Mutational analysis of a minibinder against ribosome assembly factor Mrt4

The target is ribosome assembly factor Mrt4 from Hymenostomatida.

Target sequence: MPKSKRSKVVALTKVKKDATGHKQKIQNKLNECVQKYDNIYVFSHENMTTIPFREIQAQWSDSRFFLGKNKVMQIVLGKDSDSEQLDNLHYLTEQIKGDCGLLFTNKTYEEVKNFFDSYGCEEFAKAGHVANETIILQKDSDVFNTFAHTMDVYLRKLGVDVILQNGILNLQSNFVLCQEGKPINTEQAKLLKLLGYKIAQFKIELKCCYHKPSTTFKKLN

Starting binder sequence: SNPEFDREAAILRRAIAELVRQGVMSPFQAMKLLRKLRDAEPMSPGEQARVVARVREIVQIFID

All structures and outcomes described here come from computation, and none from experiment.

The first trial introduces Q29R, which confers diminished predicted binding relative to the starting sequence. Position 29 lies in the binder's second helix, where a neutral amide gives way to a longer, positively charged side chain. Neither sequence can be placed reliably on the target, so no contact accounts for the decline. The start remains the parent sequence, the best design so far and the basis for the next trial.

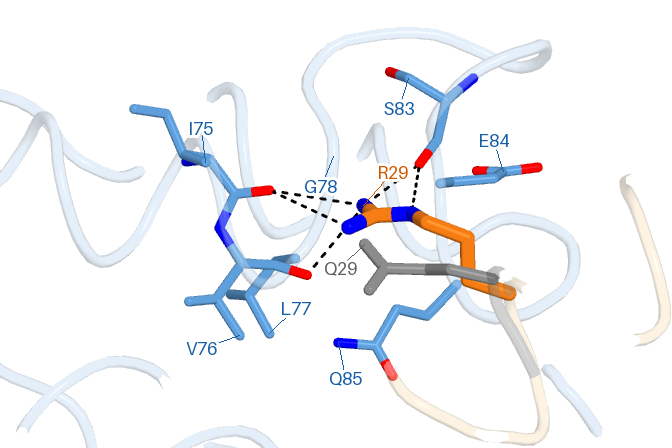
Q29R near target Val76, Ser83 and Gln85, with the old side chain in gray, the new one in orange and target residues in blue. The close-ups each come from a single predicted structure, whose polar contacts are dashed; the description keeps to bonds found in a majority of the models.

With I63V in place, the binder is predicted to bind about as before. The mutation shortens a hydrophobic side chain at the end of the third helix. The binding mode is still uncertain, and Ile63 is retained.

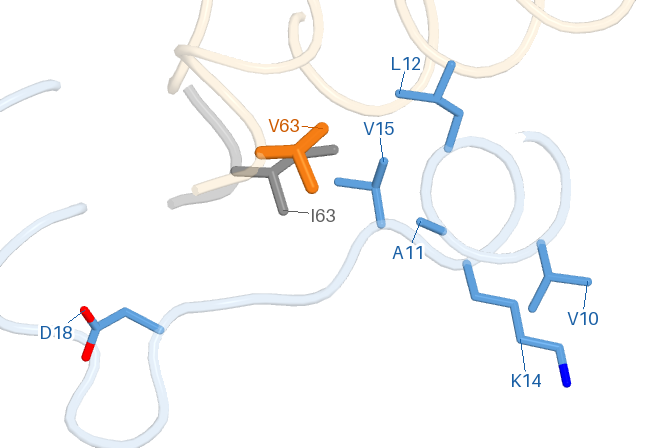
I63V with target Leu12, Lys14 and Val15.

In the third trial, the computed affinity of the I61P variant improves greatly over the parent sequence. A well-defined complex now emerges, in which the binder's Pro61 rests against target Ile75 and forms a hydrogen bond to target Lys23 through its backbone. Proline restricts backbone rotation and interrupts helices, so it may shape the end of the third helix to fit this surface while offering Ile75 a nonpolar ring. This variant becomes the parent sequence.

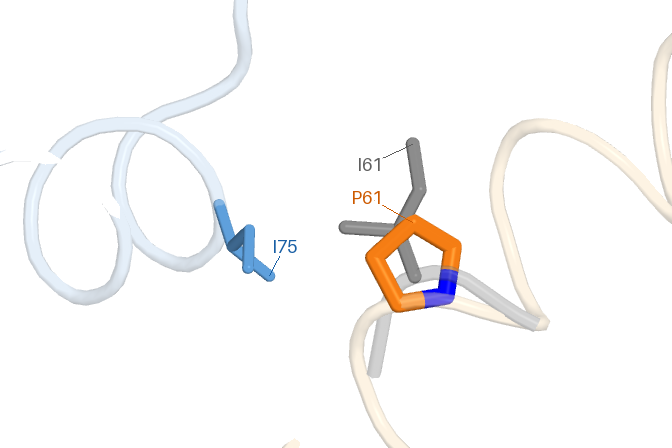
I61P beside target Ile75.

The predicted outcome of E4R for engagement of the target is essentially no change. Glu4, in the binder's first helix, only grazes target Lys5, and Arg4 has no persistent partner. Even a charge reversal seems to matter little at this fringe of the interface, and it is not kept.

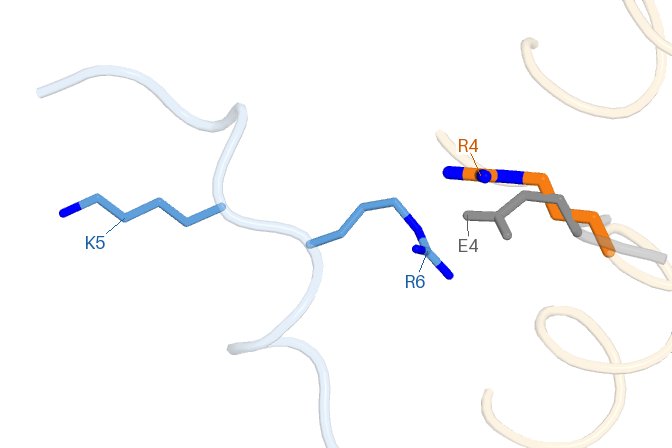
E4R with target Lys5 and Arg6.

If we introduce S26E, the model shows much looser binding. Ser26, in the loop before the binder's second helix, lies against target Gln85 and hydrogen bonds to it. Glu26 still touches Gln85 and reaches target Asn31, but the hydrogen bond is gone. A short hydroxyl side chain probably suits this spacing better than a long carboxylate, and serine stays.

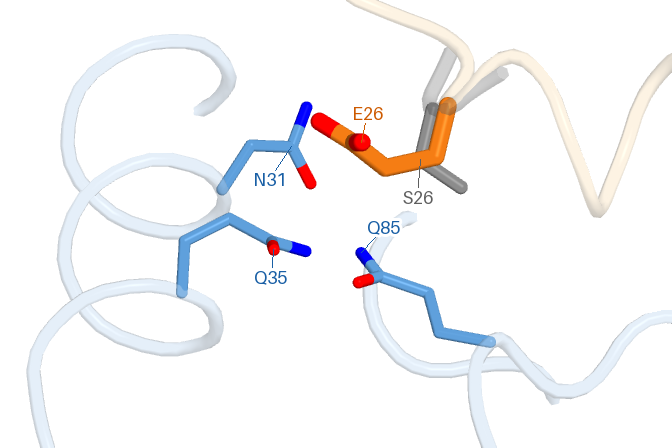
S26E among target Asn31, Gln35 and Gln85.

Swap in F62Y and the design ends up a weaker predicted binder. Phe62, in the third helix, sits against target Ile75. Tyr62 preserves that contact and adds a hydrogen bond to the Ile75 backbone, so the contacts alone do not explain the loss. The bond may fail to repay the cost of removing water from the hydroxyl. Phenylalanine is retained.

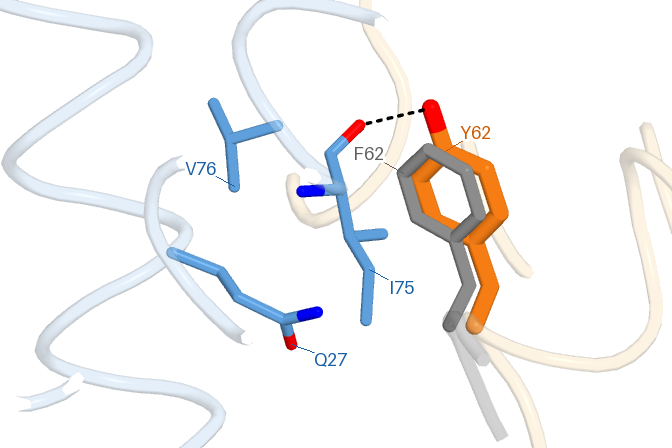
F62Y with target Gln27, Ile75 and Val76.

Judged against the parent sequence, P61V confers sharply diminished predicted binding. Val61 still meets target Ile75 but lacks the backbone hydrogen bond to target Lys23. Farther away, the binder's Val24 loses its packing with target Gln27 and its backbone hydrogen bond to target Asn31. Both isoleucine and valine fare much worse than proline here, suggesting that backbone shape matters more than hydrophobicity alone. Pro61 stays.

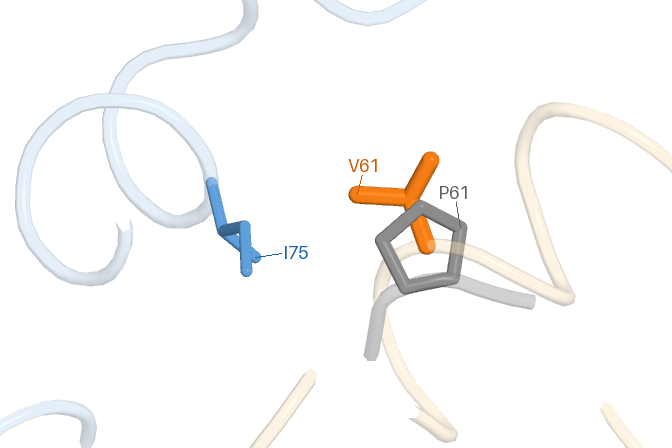
P61V beside target Ile75.

Once F28M+D39E is adopted in the eighth trial, the binder is predicted to hold the target more tightly. Both positions are in the second helix. Phe28 lies against target Gln85, whereas the more flexible Met28 only brushes it, and neither Asp39 nor Glu39 makes a lasting target contact. The contacts offer no explanation for the gain, and neither mutation can be credited separately. Both enter the parent sequence.

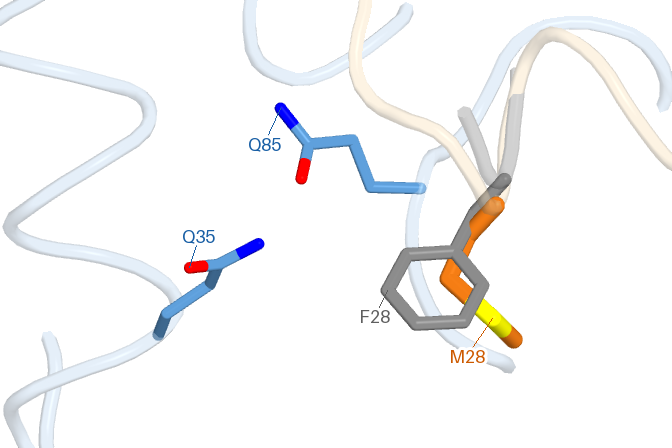
F28M with target Gln35 and Gln85.

In silico, the affinity of the S26M variant falls far below that of the parent sequence. Met26 spreads across target Asn31, Gln35 and Gln85, and the binder's Ile11 gains contact with target Val9, but the serine's hydrogen bond to Gln85 is lost. Methionine is uncharged, so the similar result with glutamate probably reflects size or the missing bond more than charge. Ser26 is kept.

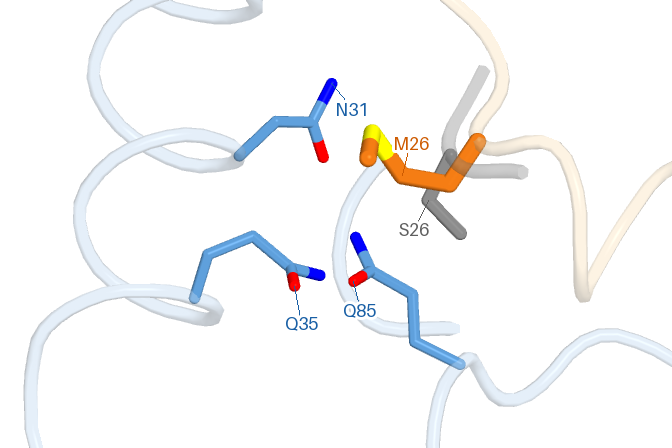
S26M among target Asn31, Gln35 and Gln85.

The computed outcome of A15E+Q29R is a large loss. In the binder's first helix, Ala15 lightly touches target Leu12, while Glu15 finds no stable partner. Gln29 hydrogen bonds to the backbone of target Val76 and Ser83 and lies against Gln85; Arg29 keeps those bonds, adds one to the Ile75 backbone and shifts its packing to Ser83. Elsewhere, binder Val24 gains a backbone hydrogen bond to target Asn28, but binder Ile63 leaves Leu12. The extra bonds may not offset the disturbance of a nonpolar patch, though either mutation could be responsible. Neither is kept.

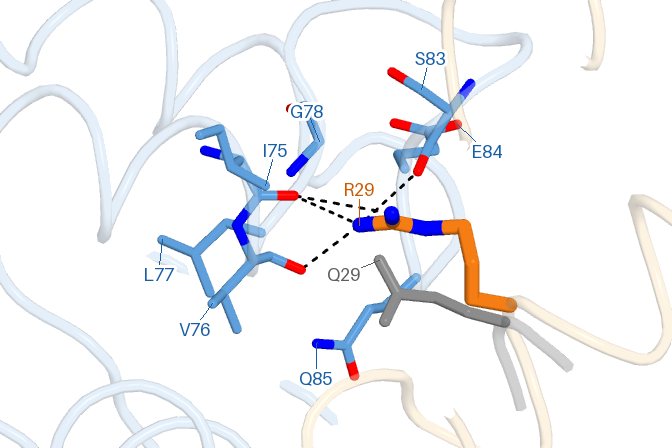
Q29R with target Ile75, Val76, Ser83 and Gln85.

With A15I+S26N, what we see in the model is much looser binding. Ile15 contacts target Val15 in place of the alanine's light touch on target Leu12, and the binder's Ile63 again loses Leu12. Asn26 retains both the hydrogen bond and the packing with target Gln85. Crowding at position 15 is a plausible cause, but a cost from asparagine cannot be excluded. The parent sequence is unchanged.

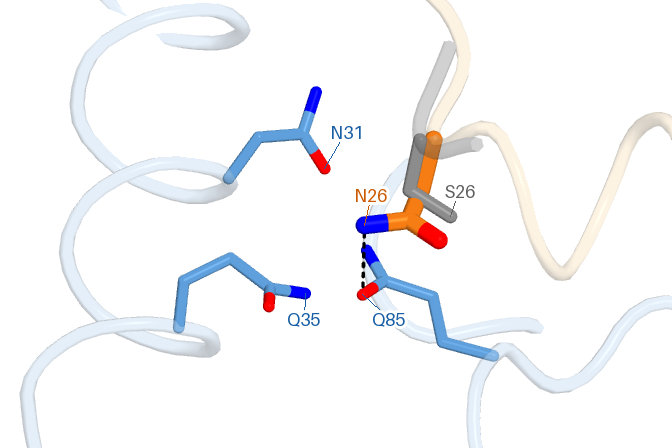
S26N near target Asn31, Gln35 and Gln85.

Swap in D64Q and the design is expected to bind much like the parent sequence. The binder's terminal Asp64 makes only glancing contact with target Lys23. Gln64 hydrogen bonds to that lysine through its backbone, and binder Ile11 picks up target Val9. Contacts gained at a presumably mobile chain end may be worth little, and the mutation is not carried forward.

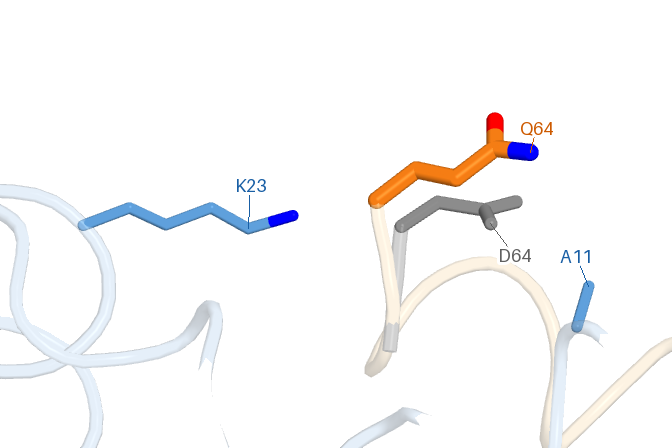
D64Q with target Ala11 and Lys23.

Compared with the parent sequence, Q29L confers improved predicted binding in the thirteenth trial. Leu29 gives up the glutamine's hydrogen bonds to the backbone of target Val76 and Ser83, along with its Gln85 contact, and nestles against Ser83. The neighboring binder residue Met28 now settles onto Gln85. Shielded polar groups must pay for shedding water, so a nonpolar side chain may fit here at lower cost than glutamine or arginine. Leu29 joins the parent sequence.

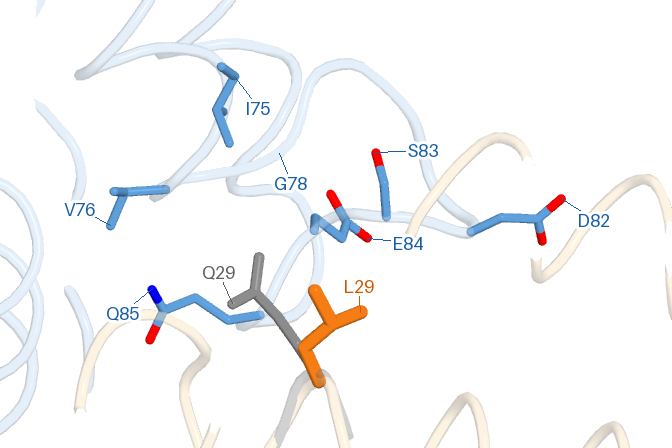
Q29L with target Val76, Ser83 and Gln85.

With A15L+L29Q installed, the binder is predicted to bind far more loosely. Leu15 presses against target Leu12, where alanine only skims target Leu12 and Val15. Gln29 recovers its former hydrogen bonds and Gln85 contact, while binder Met28 loses its hold on Gln85. Reversing the preceding gain probably explains part of the drop, and its size suggests that a larger residue at position 15 adds to it. The parent keeps Ala15 and Leu29.

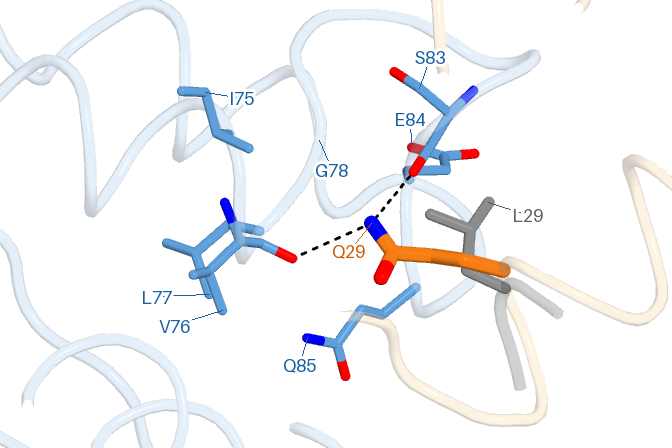
L29Q with target Val76, Ser83 and Gln85.

The modelled affinity of the E18M variant is on par with the parent sequence. Glu18 and Met18, in the binder's first helix, both lean on target Val15. The hydrocarbon portion of glutamate apparently serves this contact as well as methionine does, and Glu18 remains.

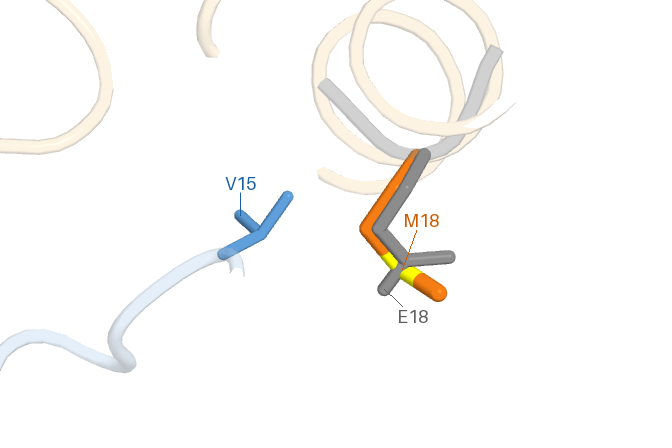
E18M beside target Val15.

For K32E, the predicted outcome is a large loss of target engagement. Lys32, in the binder's second helix, donates hydrogen bonds to the backbone of target Ser81 and Glu84. The Glu32 variant has no dependable binding mode, so its contacts cannot be read. A carboxylate cannot donate those bonds and is probably repelled by this acidic loop, which includes target Asp80 and Asp82. Lysine is retained.

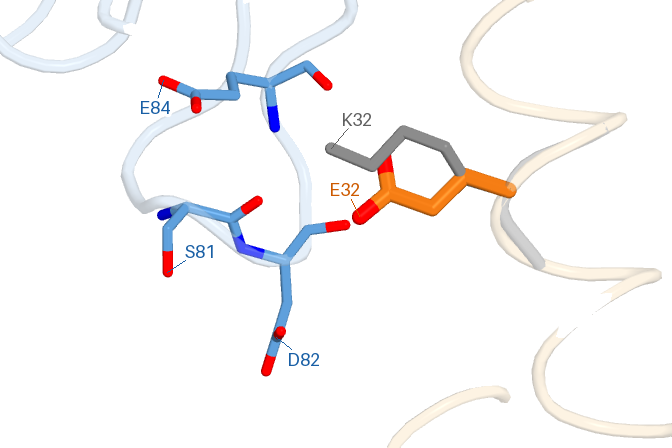
K32E laid onto the earlier design's pose, with target Ser81, Asp82 and Glu84.

If we introduce K32S, looser binding is predicted. Ser32 makes no sustained target contact, so the bonds to target Ser81 and Glu84 disappear, and binder Met28 also slips from target Gln85. The loss is milder than with glutamate, consistent with removing a useful positive group without adding a repulsive one. Lys32 stays.

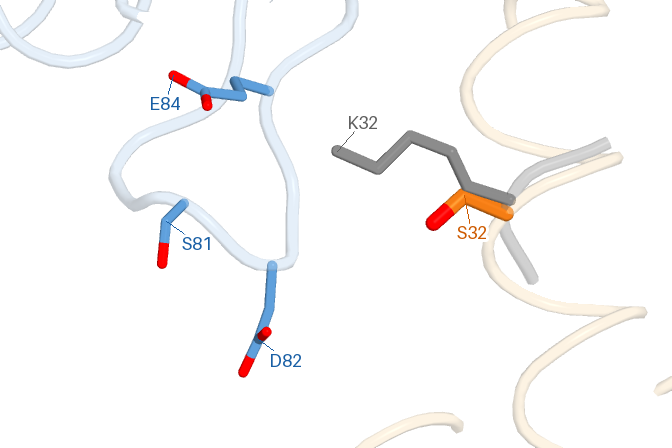
K32S with target Ser81, Asp82 and Glu84.

The best design overall carries F28M+Q29L+D39E+I61P. It has a confidently modelled interface and is predicted to bind far better than the start.

Final binder sequence: SNPEFDREAAILRRAIAELVRQGVMSPMLAMKLLRKLREAEPMSPGEQARVVARVREIVQPFID

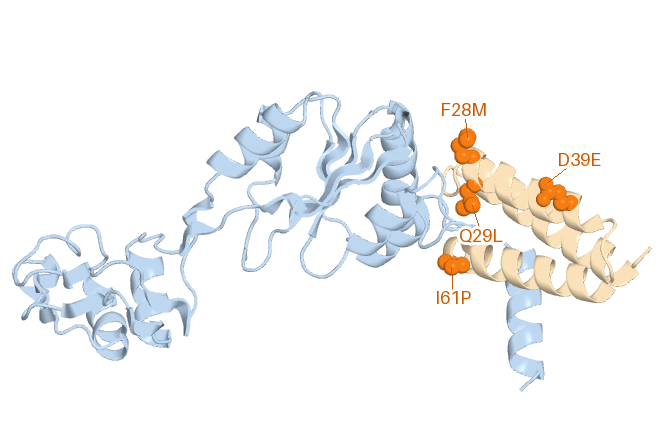
The final complex, with the target in pale blue, the binder in pale orange and side chains that differ from the start as orange spheres.

The predictions favor a binder that brings positive charge to the target's acidic loop. Binder Lys32 bonds to the backbone of Ser81 and Glu84, Lys36 forms a salt bridge with Asp82, and Arg54 pairs with Asp80 and Asp82, although only position 32 is tested by mutation. Nonpolar side chains flank these charges, with binder Leu29 on Ser83, Ile58 on Asp82 and Ser83, and Met28 on Gln85. Position 26, also against Gln85, does best as a small, polar serine.

At target Ile75, the predictions favor proline at binder position 61, whose backbone also engages target Lys23, and phenylalanine at 62. Binder Glu18, Leu19 and Ile63 cover target Val15, while the backbone of binder Gln22, Gly23 and Val24 bonds to target Gln24 and Asn31. The substitutions tried at positions 4, 18 and 64 make little difference.

The changes to avoid, according to the models, are replacing Pro61 with a branched residue, removing or reversing the charge at 32, placing long side chains at 26 and adding a hydroxyl at 62. Enlarging Ala15 also looks unfavorable, though it is tried only alongside other mutations. At positions 29 and 62, nonpolar packing is favored over additional hydrogen bonds.